# A nanobody against the helices and loops of a bacterial DNA-binding protein

A methionine sat on one of the target's helices, with an arginine one turn before it and a leucine one turn after. Around it lay a second helix, a short loop and an acidic tail, which completed the site. The target was a DNA-binding protein from Acidobacteriota, or possibly one domain of it, and the binder was a nanobody (VHH). All structures and outcomes here were computed from a model, so they are plausible predictions that no experiment has checked.

Target sequence: MYMDNHITTEKLAYSIEELATLSTLSAPKIRKDIRNGKLASMKKGSRRIILREEAMRYLSTDDGEKGSDK

Starting nanobody: QVQLQESGGGLVQPGGSLRLSCAASGLFFRVILMSWYRQAPGKERELVATTLFRFGEQQYADSVKGRFTISRDNAKNTVSLQMNSLKPEDTAVYYCNLNINENSRRIKYWGQGTQVTVSS

Backbone model:
Amino acid sequence: MYMDNHITTEKLAYSIEELATLSTLSAPKIRKDIRNGKLASMKKGSRRIILREEAMRYLSTDDGEKGSDK
Amino acid sequence: QVQLQESGGGLVQPGGSLRLSCAASGLFFRVILMSWYRQAPGKERELVATTLFRFGEQQYADSVKGRFTISRDNAKNTVSLQMNSLKPEDTAVYYCNLNINENSRRIKYWGQGTQVTVSS
């Protein structure tokens, strides 16, 4: 009995270029944020990937404080 | 300057429904993602629902799955949260949040919050 129907199409990780497309951020910006420790990544063979959970965390954070409801 | 305005909060009985809306004026079309957060008395602010702007990938807190639906109108730069089957534990201030790519910076904008109270 198969319970899997489209598992192979789910994105569990993103390349830098995929994340750039999804976020409108440029690849150079994403690479800079990786170098500066703002975005965790890992190597899988020769490829650098960003796990989906980390990508969503990153996209939910900002590069500086904004005026808030104070 | 970007201003976020929530609407649709109020008092409702358990089992009822509300629809929250968030509209932004002055936004440029570089939205990364749109989210709703909530903060109940004595608790930390928590993510309720989020959606990517470019594609409709959506994420929900486990406590609201199947009851809440986030939706967006990209032409109007609005995001809505349909809340069905409301429970007393859904009582909180609900905040709209946008993350924007502004000149290669990720910038977060918050609304003022709208109160949702679920009480029998």
């Amino acid at each position: 009995m198969y319970m899997d129907n489209h598992i192979t199409t789910e994105k569990l990780a993103y390349s830098i270029e995929e994340l750039a497309t999804l976020s409108t951020l440029s690849a150079p910006k994403i690479r800079k944020d990786i170098r500066n420790g703002k975005l965790a990544s890992m190597k899988k063979g020769s490829r650098r990937i960003i796990l989906r959970e980390e990508a969503m965390r990153y996209l939910s954070t900002d590069d500086g404080e904004k005026g808030s409801d104070k | 300057q970007v201003q976020l305005q929530e609407s649709g909060g109020g008092l409702v009985q358990p089992g009822g429904s509300l629809r929250l809306s968030c509209a932004a004026s002055g936004l440029f079309f570089r939205v990364i993602l749109m989210s709703w957060y909530r903060q109940a008395p004595g608790k930390e602010r928590e993510l309720v629902a989020t959606t990517l702007f470019r594609f409709g990938e959506q994420q929900y807190a486990d406590s609201v799955k199947g009851r809440f639906t986030i939706s967006r109108d990209n032409a109007k730069n609005t995001v809505s949260l349909q809340m069905n089957s409301l429970k007393p534990e859904d009582t909180a201030v609900y905040y709209c949040n946008l993350n924007i790519n502004e000149n290669s910076r990720r910038i977060k904008y918050w609304g003022q919050g709208t109160q949702v109270t679920v009480s029998s």

Residues were numbered sequentially along each chain, with no antibody numbering scheme. At the start, the binder's CDR1 rested on target S23, L25, L59 and S60, while CDR2 met target L22, T24, R52 and the methionine, M56. CDR3 stretched from the target's T24 loop to the tail around D63.

## CDR2 and the ends of the site

The first variant, L33→Y/E57→Q/R106→K, was predicted to bind worse than the starting nanobody. In CDR1, the tyrosine lay against target L59 and S60, as the leucine had. In CDR2, neutral Q57 gave up the salt bridge to target R52 and hydrogen-bonded to target Y14. In CDR3, K106 kept the salt bridge to target D63 but lost hydrogen bonds to the backbone of target Y58 and T61. The pose also moved, and no single swap could be blamed.

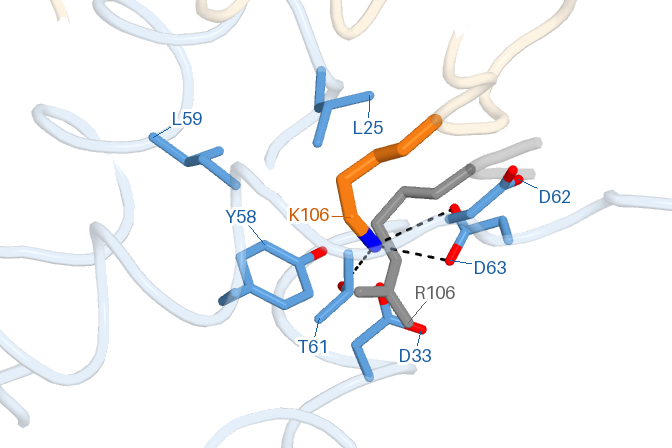
R106→K near target L25, Y58, T61 and D63, with the old side chain gray, the new one orange and target residues blue. Only one of the repeated predictions is pictured each time, with dashes for its possible hydrogen bonds; the text goes by what most predictions agree on, which may be fewer bonds.

L52→F, in CDR2, was predicted to improve binding over the starting design. The leucine had touched target M56, whereas the ring reached target L59 as well. The binder shifted, bringing its R54 against target L22, with a hydrogen bond to that residue's backbone, and its F55 onto target Y14. The larger nonpolar side chain may have fitted this helix face better in this setting, though the gain could also have come from the shift. This became the best design so far.

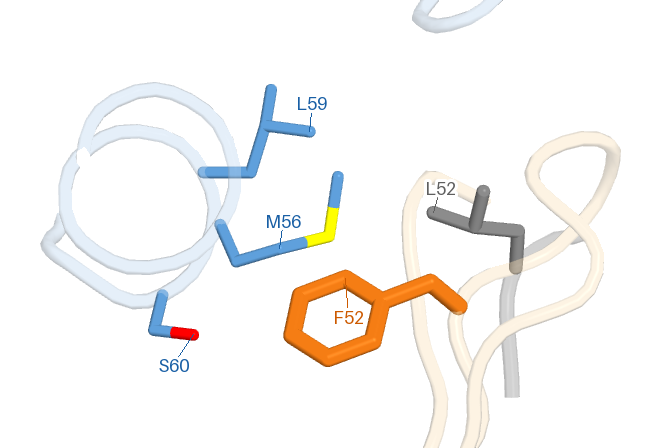
L52→F beside target M56, L59 and S60.

E57→S, made on that design, was expected to hurt. The CDR2 glutamate had formed a salt bridge with target R52 and leaned on target M56. Serine still hydrogen-bonded to the arginine, but it had no charge and no longer reached the methionine. A short, neutral side chain was probably a poor substitute for the charge pair, and E57 stayed.

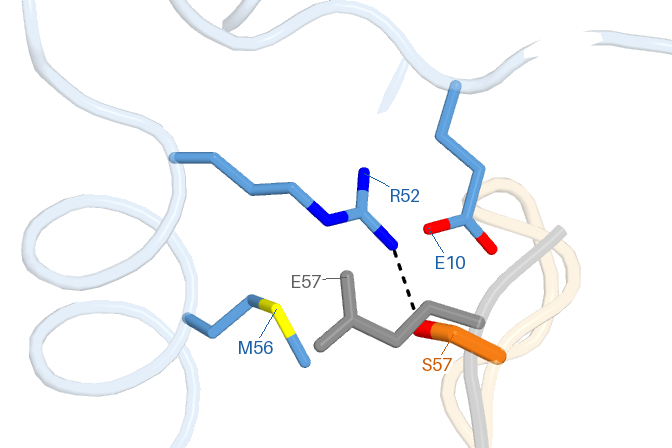
E57→S with target E10, R52 and M56.

With R54→L, also in CDR2, the nanobody was predicted to bind far worse. The arginine had lain against target L22 and donated a hydrogen bond to its backbone. Leucine offered no such donor, which may have mattered near a helix end, where backbone carbonyls are often exposed. The variant could not be placed reliably on the target, so its contacts were unknown.

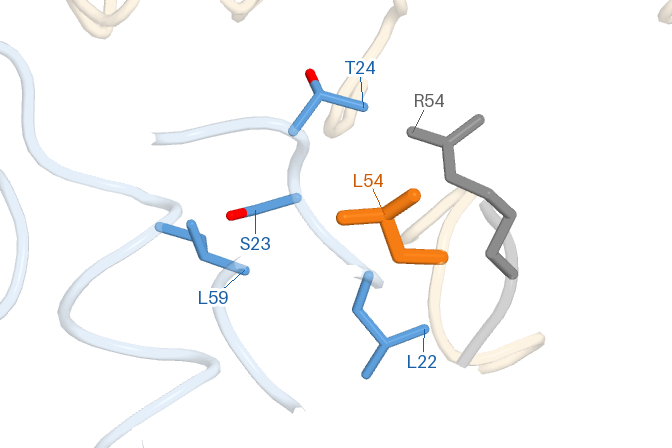
R54→L near target L22, S23 and T24.

## The CDR1 rim and the helix face

The CDR1 swap F29→T was far inferior by the score. The phenylalanine had only grazed target T24, yet with threonine the model found no dependable binding position. The contacts did not explain this. One possibility was that the ring supported the shape of CDR1 from within the nanobody.

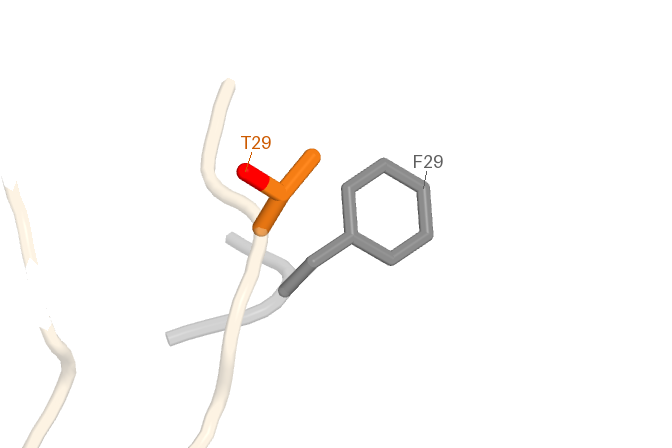
F29→T, with no target residue near enough to be drawn.

F52→Y was predicted to impair binding severely. Tyrosine covered target M56 and L59 just as phenylalanine had. Nearby, binder R54 lost its hydrogen bond to target L22 and touched T24, while binder F55 left target S23. These modest changes hardly accounted for so large a drop. The added hydroxyl may have been costly to bury on a nonpolar surface, and F52 was kept.

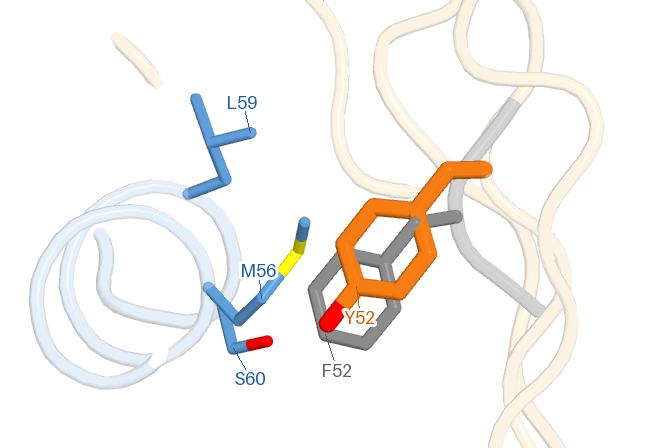
F52→Y against target M56, L59 and S60.

## The acidic tail

In CDR3, R106→H was expected to hurt greatly. The arginine had stretched along target L25, Y58 and D62 and formed a salt bridge with target D63, despite the nearby positive charges of target K29 and K38. Histidine preserved the main-chain hydrogen bonds to D63, but lost the salt bridge and the bond to the backbone of Y58. Being shorter and mostly uncharged, it probably could not match arginine's combination of reach, charge and hydrogen-bond donors.

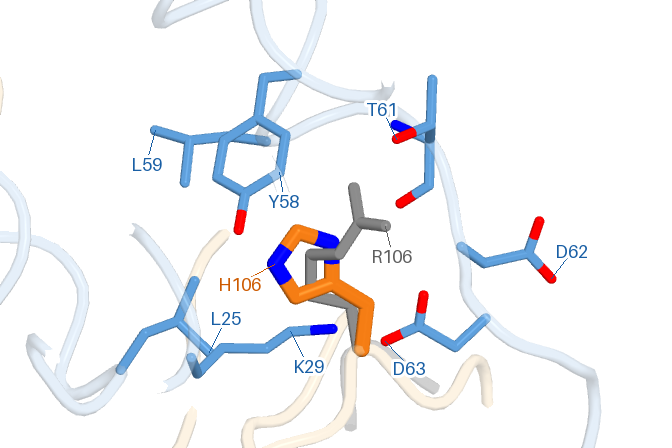
R106→H among target L25, Y58, T61, D62 and D63.

## The nonpolar patch and the neighboring loop

F52→K/F55→V/Q59→L, all in CDR2, was predicted to bind far worse than the best design so far. Binder F52 had covered target M56 and L59, and F55 had nestled among target Y14, L19, L22, S23, M56 and L59. Binder Q59 had only brushed the methionine. No trustworthy complex emerged for the variant. Putting a charge on this patch while shrinking a well-surrounded ring was a likely cause, although the swaps were not tested separately.

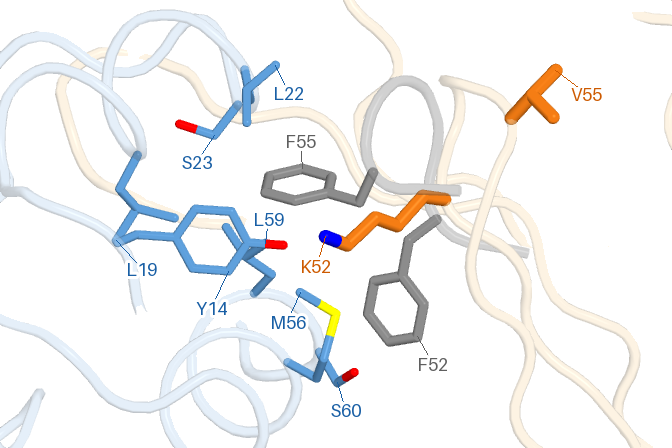
F55→V and F52→K laid onto the earlier design's pose, near target Y14, L22, M56 and L59.

I32→V/R54→S/N101→R, with a swap in each CDR, was predicted to impair binding heavily. Binder I32 had rested on target S23, L25 and L59, and R54 had bonded to the backbone of target L22. Binder N101 had hydrogen-bonded to the side chain and backbone of target T24. The variant's position was too uncertain to read. Less nonpolar bulk, a shorter donor or crowding by the new arginine could each have contributed.

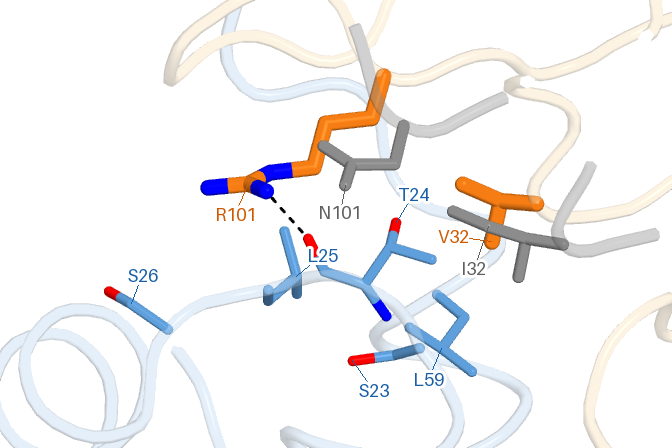
N101→R and I32→V beside target S23, T24, L25 and L59.

F52→I was inferior by the score. Isoleucine still met target M56 and L59, but binder R54 lost its bond to target L22, F55 left target S23, and R105 left target D63. As isoleucine is also nonpolar, the difference probably lay in shape, with its branch close to the backbone seating CDR2 differently.

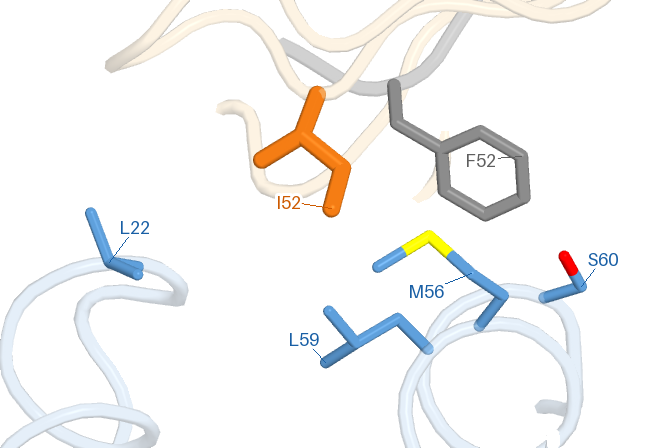
F52→I with target L22, M56, L59 and S60.

R54→S on its own was predicted to bind much worse. The arginine's contact with target L22 gave way to a complex that could not be modelled with confidence. This swap alone was thus enough for a large drop, though that did not clear its earlier companions. With leucine and serine both faring badly, the position seemed to need a long, polar and perhaps positive side chain.

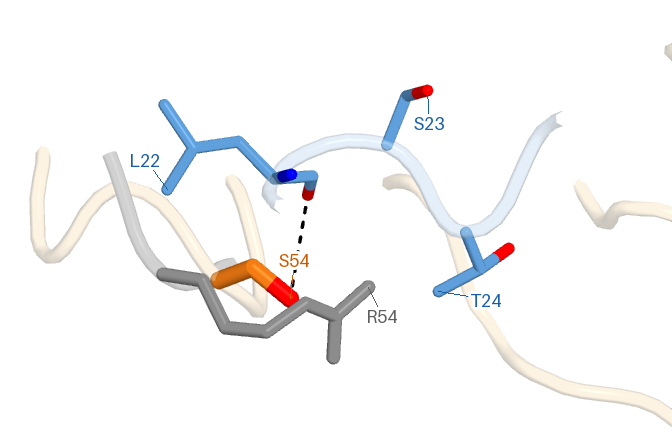
R54→S near target L22, S23 and T24.

## CDR3 beside target S26 and K29

L33→F/S104→D/R106→F was expected to hurt badly. In CDR1, F33 kept contact with target S60 but lost L59. In CDR3, D104 hydrogen-bonded to target S26 and lay against K29, residues the serine had only skimmed. F106 touched just target L25, giving up the arginine's whole network with the tail. That loss was a plausible cause, given the histidine result, but it was not isolated here.

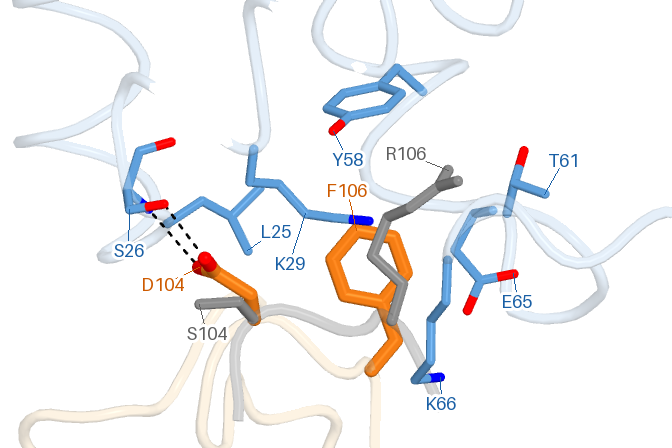
R106→F and S104→D among target L25, S26, K29, Y58 and T61.

R30→G/S104→D/I107→V was predicted to bind better. D104 again hydrogen-bonded to the side chain and backbone of target S26 and rested on target K29, whose positive charge should suit an aspartate. Binder position 30, in CDR1, stayed in faint contact with target T24, and position 107, in CDR3, traded a light touch on target G64 for one on D62. Some contacts elsewhere were lost, including the hydrogen bond from binder R54 to target L22. The aspartate made the clearest new contacts, but the other swaps may have altered loop shape, so the credit belonged to the set. All three joined F52 in the best design so far.

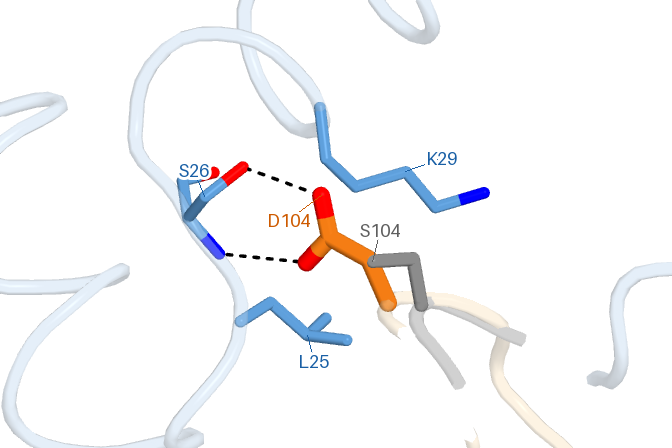
S104→D beside target L25, S26 and K29.

D104→Y, made on this new design, was far inferior by the score. The aspartate had fitted against target S26 and K29, whereas the tyrosine variant had no reliable placement. Since the small serine had been tolerated, the bulk of the ring seemed a likelier problem than the loss of charge alone.

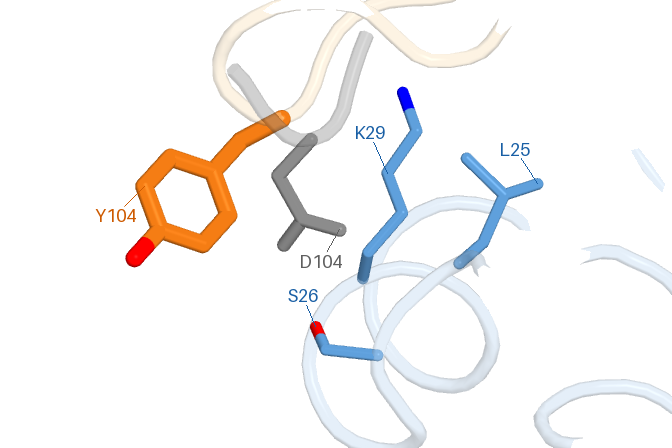
D104→Y laid onto the earlier design's pose, near target L25, S26 and K29.

## The surface around target M56

F52→D was predicted to impair binding sharply. The ring had rested on target M56, and with aspartate the model could not settle on a complex. A carboxylate is costly to strip of water, and a methionine offers it little in return, which probably explained the result.

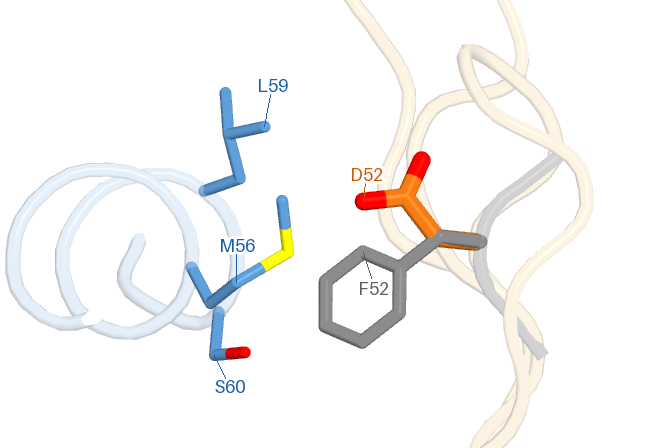
F52→D laid onto the earlier design's pose, near target M56, L59 and S60.

F52→L, which restored the original residue, was predicted to bind about as well as the best design so far. In this background the ring touched only target M56, while leucine reached target L22 too. The pose shifted, with binder I32 gaining target S23 and L25, and binder F55 losing target Y14, M56 and L59. Gains and losses may have balanced, suggesting that phenylalanine's earlier advantage depended on the surrounding sequence. F52 was retained.

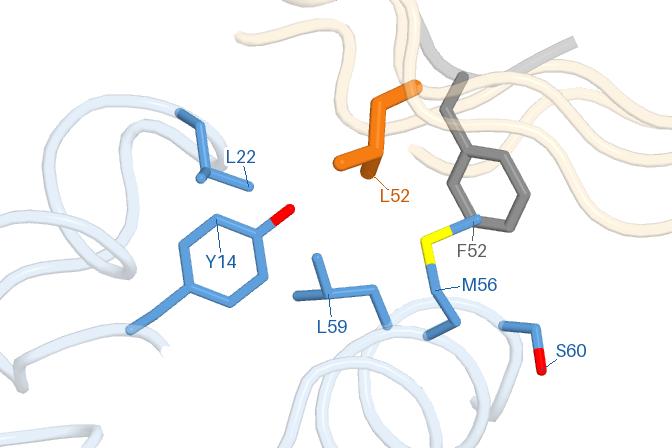
F52→L among target Y14, L22, M56, L59 and S60.

## The interface as a whole

The overall best design carried R30→G/L52→F/S104→D/I107→V. It was predicted to bind far better than the starting nanobody, and its interface was modelled with moderate confidence.

Final nanobody: QVQLQESGGGLVQPGGSLRLSCAASGLFFGVILMSWYRQAPGKERELVATTFFRFGEQQYADSVKGRFTISRDNAKNTVSLQMNSLKPEDTAVYYCNLNINENDRRVKYWGQGTQVTVSS

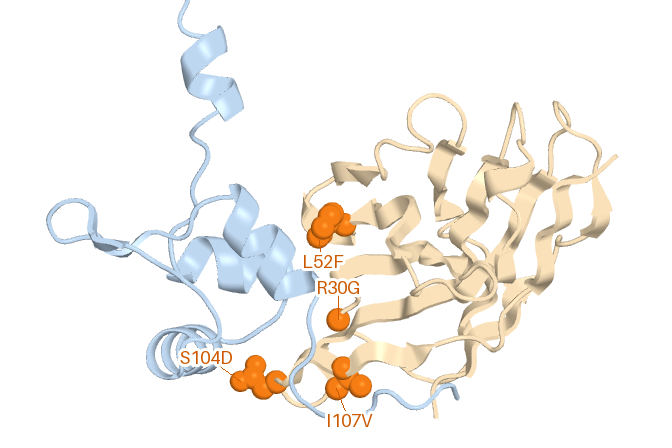
The whole final complex, with the target pale blue, the binder pale orange and side chains that differ from the start as orange spheres.

The predictions favored a nonpolar center surrounded by well-matched polar groups. At binder position 52, facing target M56, they favored phenylalanine, with leucine comparable in the final background. Binder F55, I32 and L33 extended this packing around target L59, though none was tested alone.

Around that center, the predictions favored arginine at binder position 54, which in the final model bonded to the backbone of target T21, and glutamate at 57 opposite target R52. They also favored arginine at 106 along the acidic tail. Binder N101 hydrogen-bonded to target T24, and a small residue suited position 104 beside target S26 and K29, where aspartate belonged to the best combination.

They argued against a charge, a hydroxyl or a branch near the backbone at binder position 52, against shortening R54 or R106, against neutralizing E57, and against a bulky ring at 104. They also favored keeping the binder's F29, even though it hardly met the target.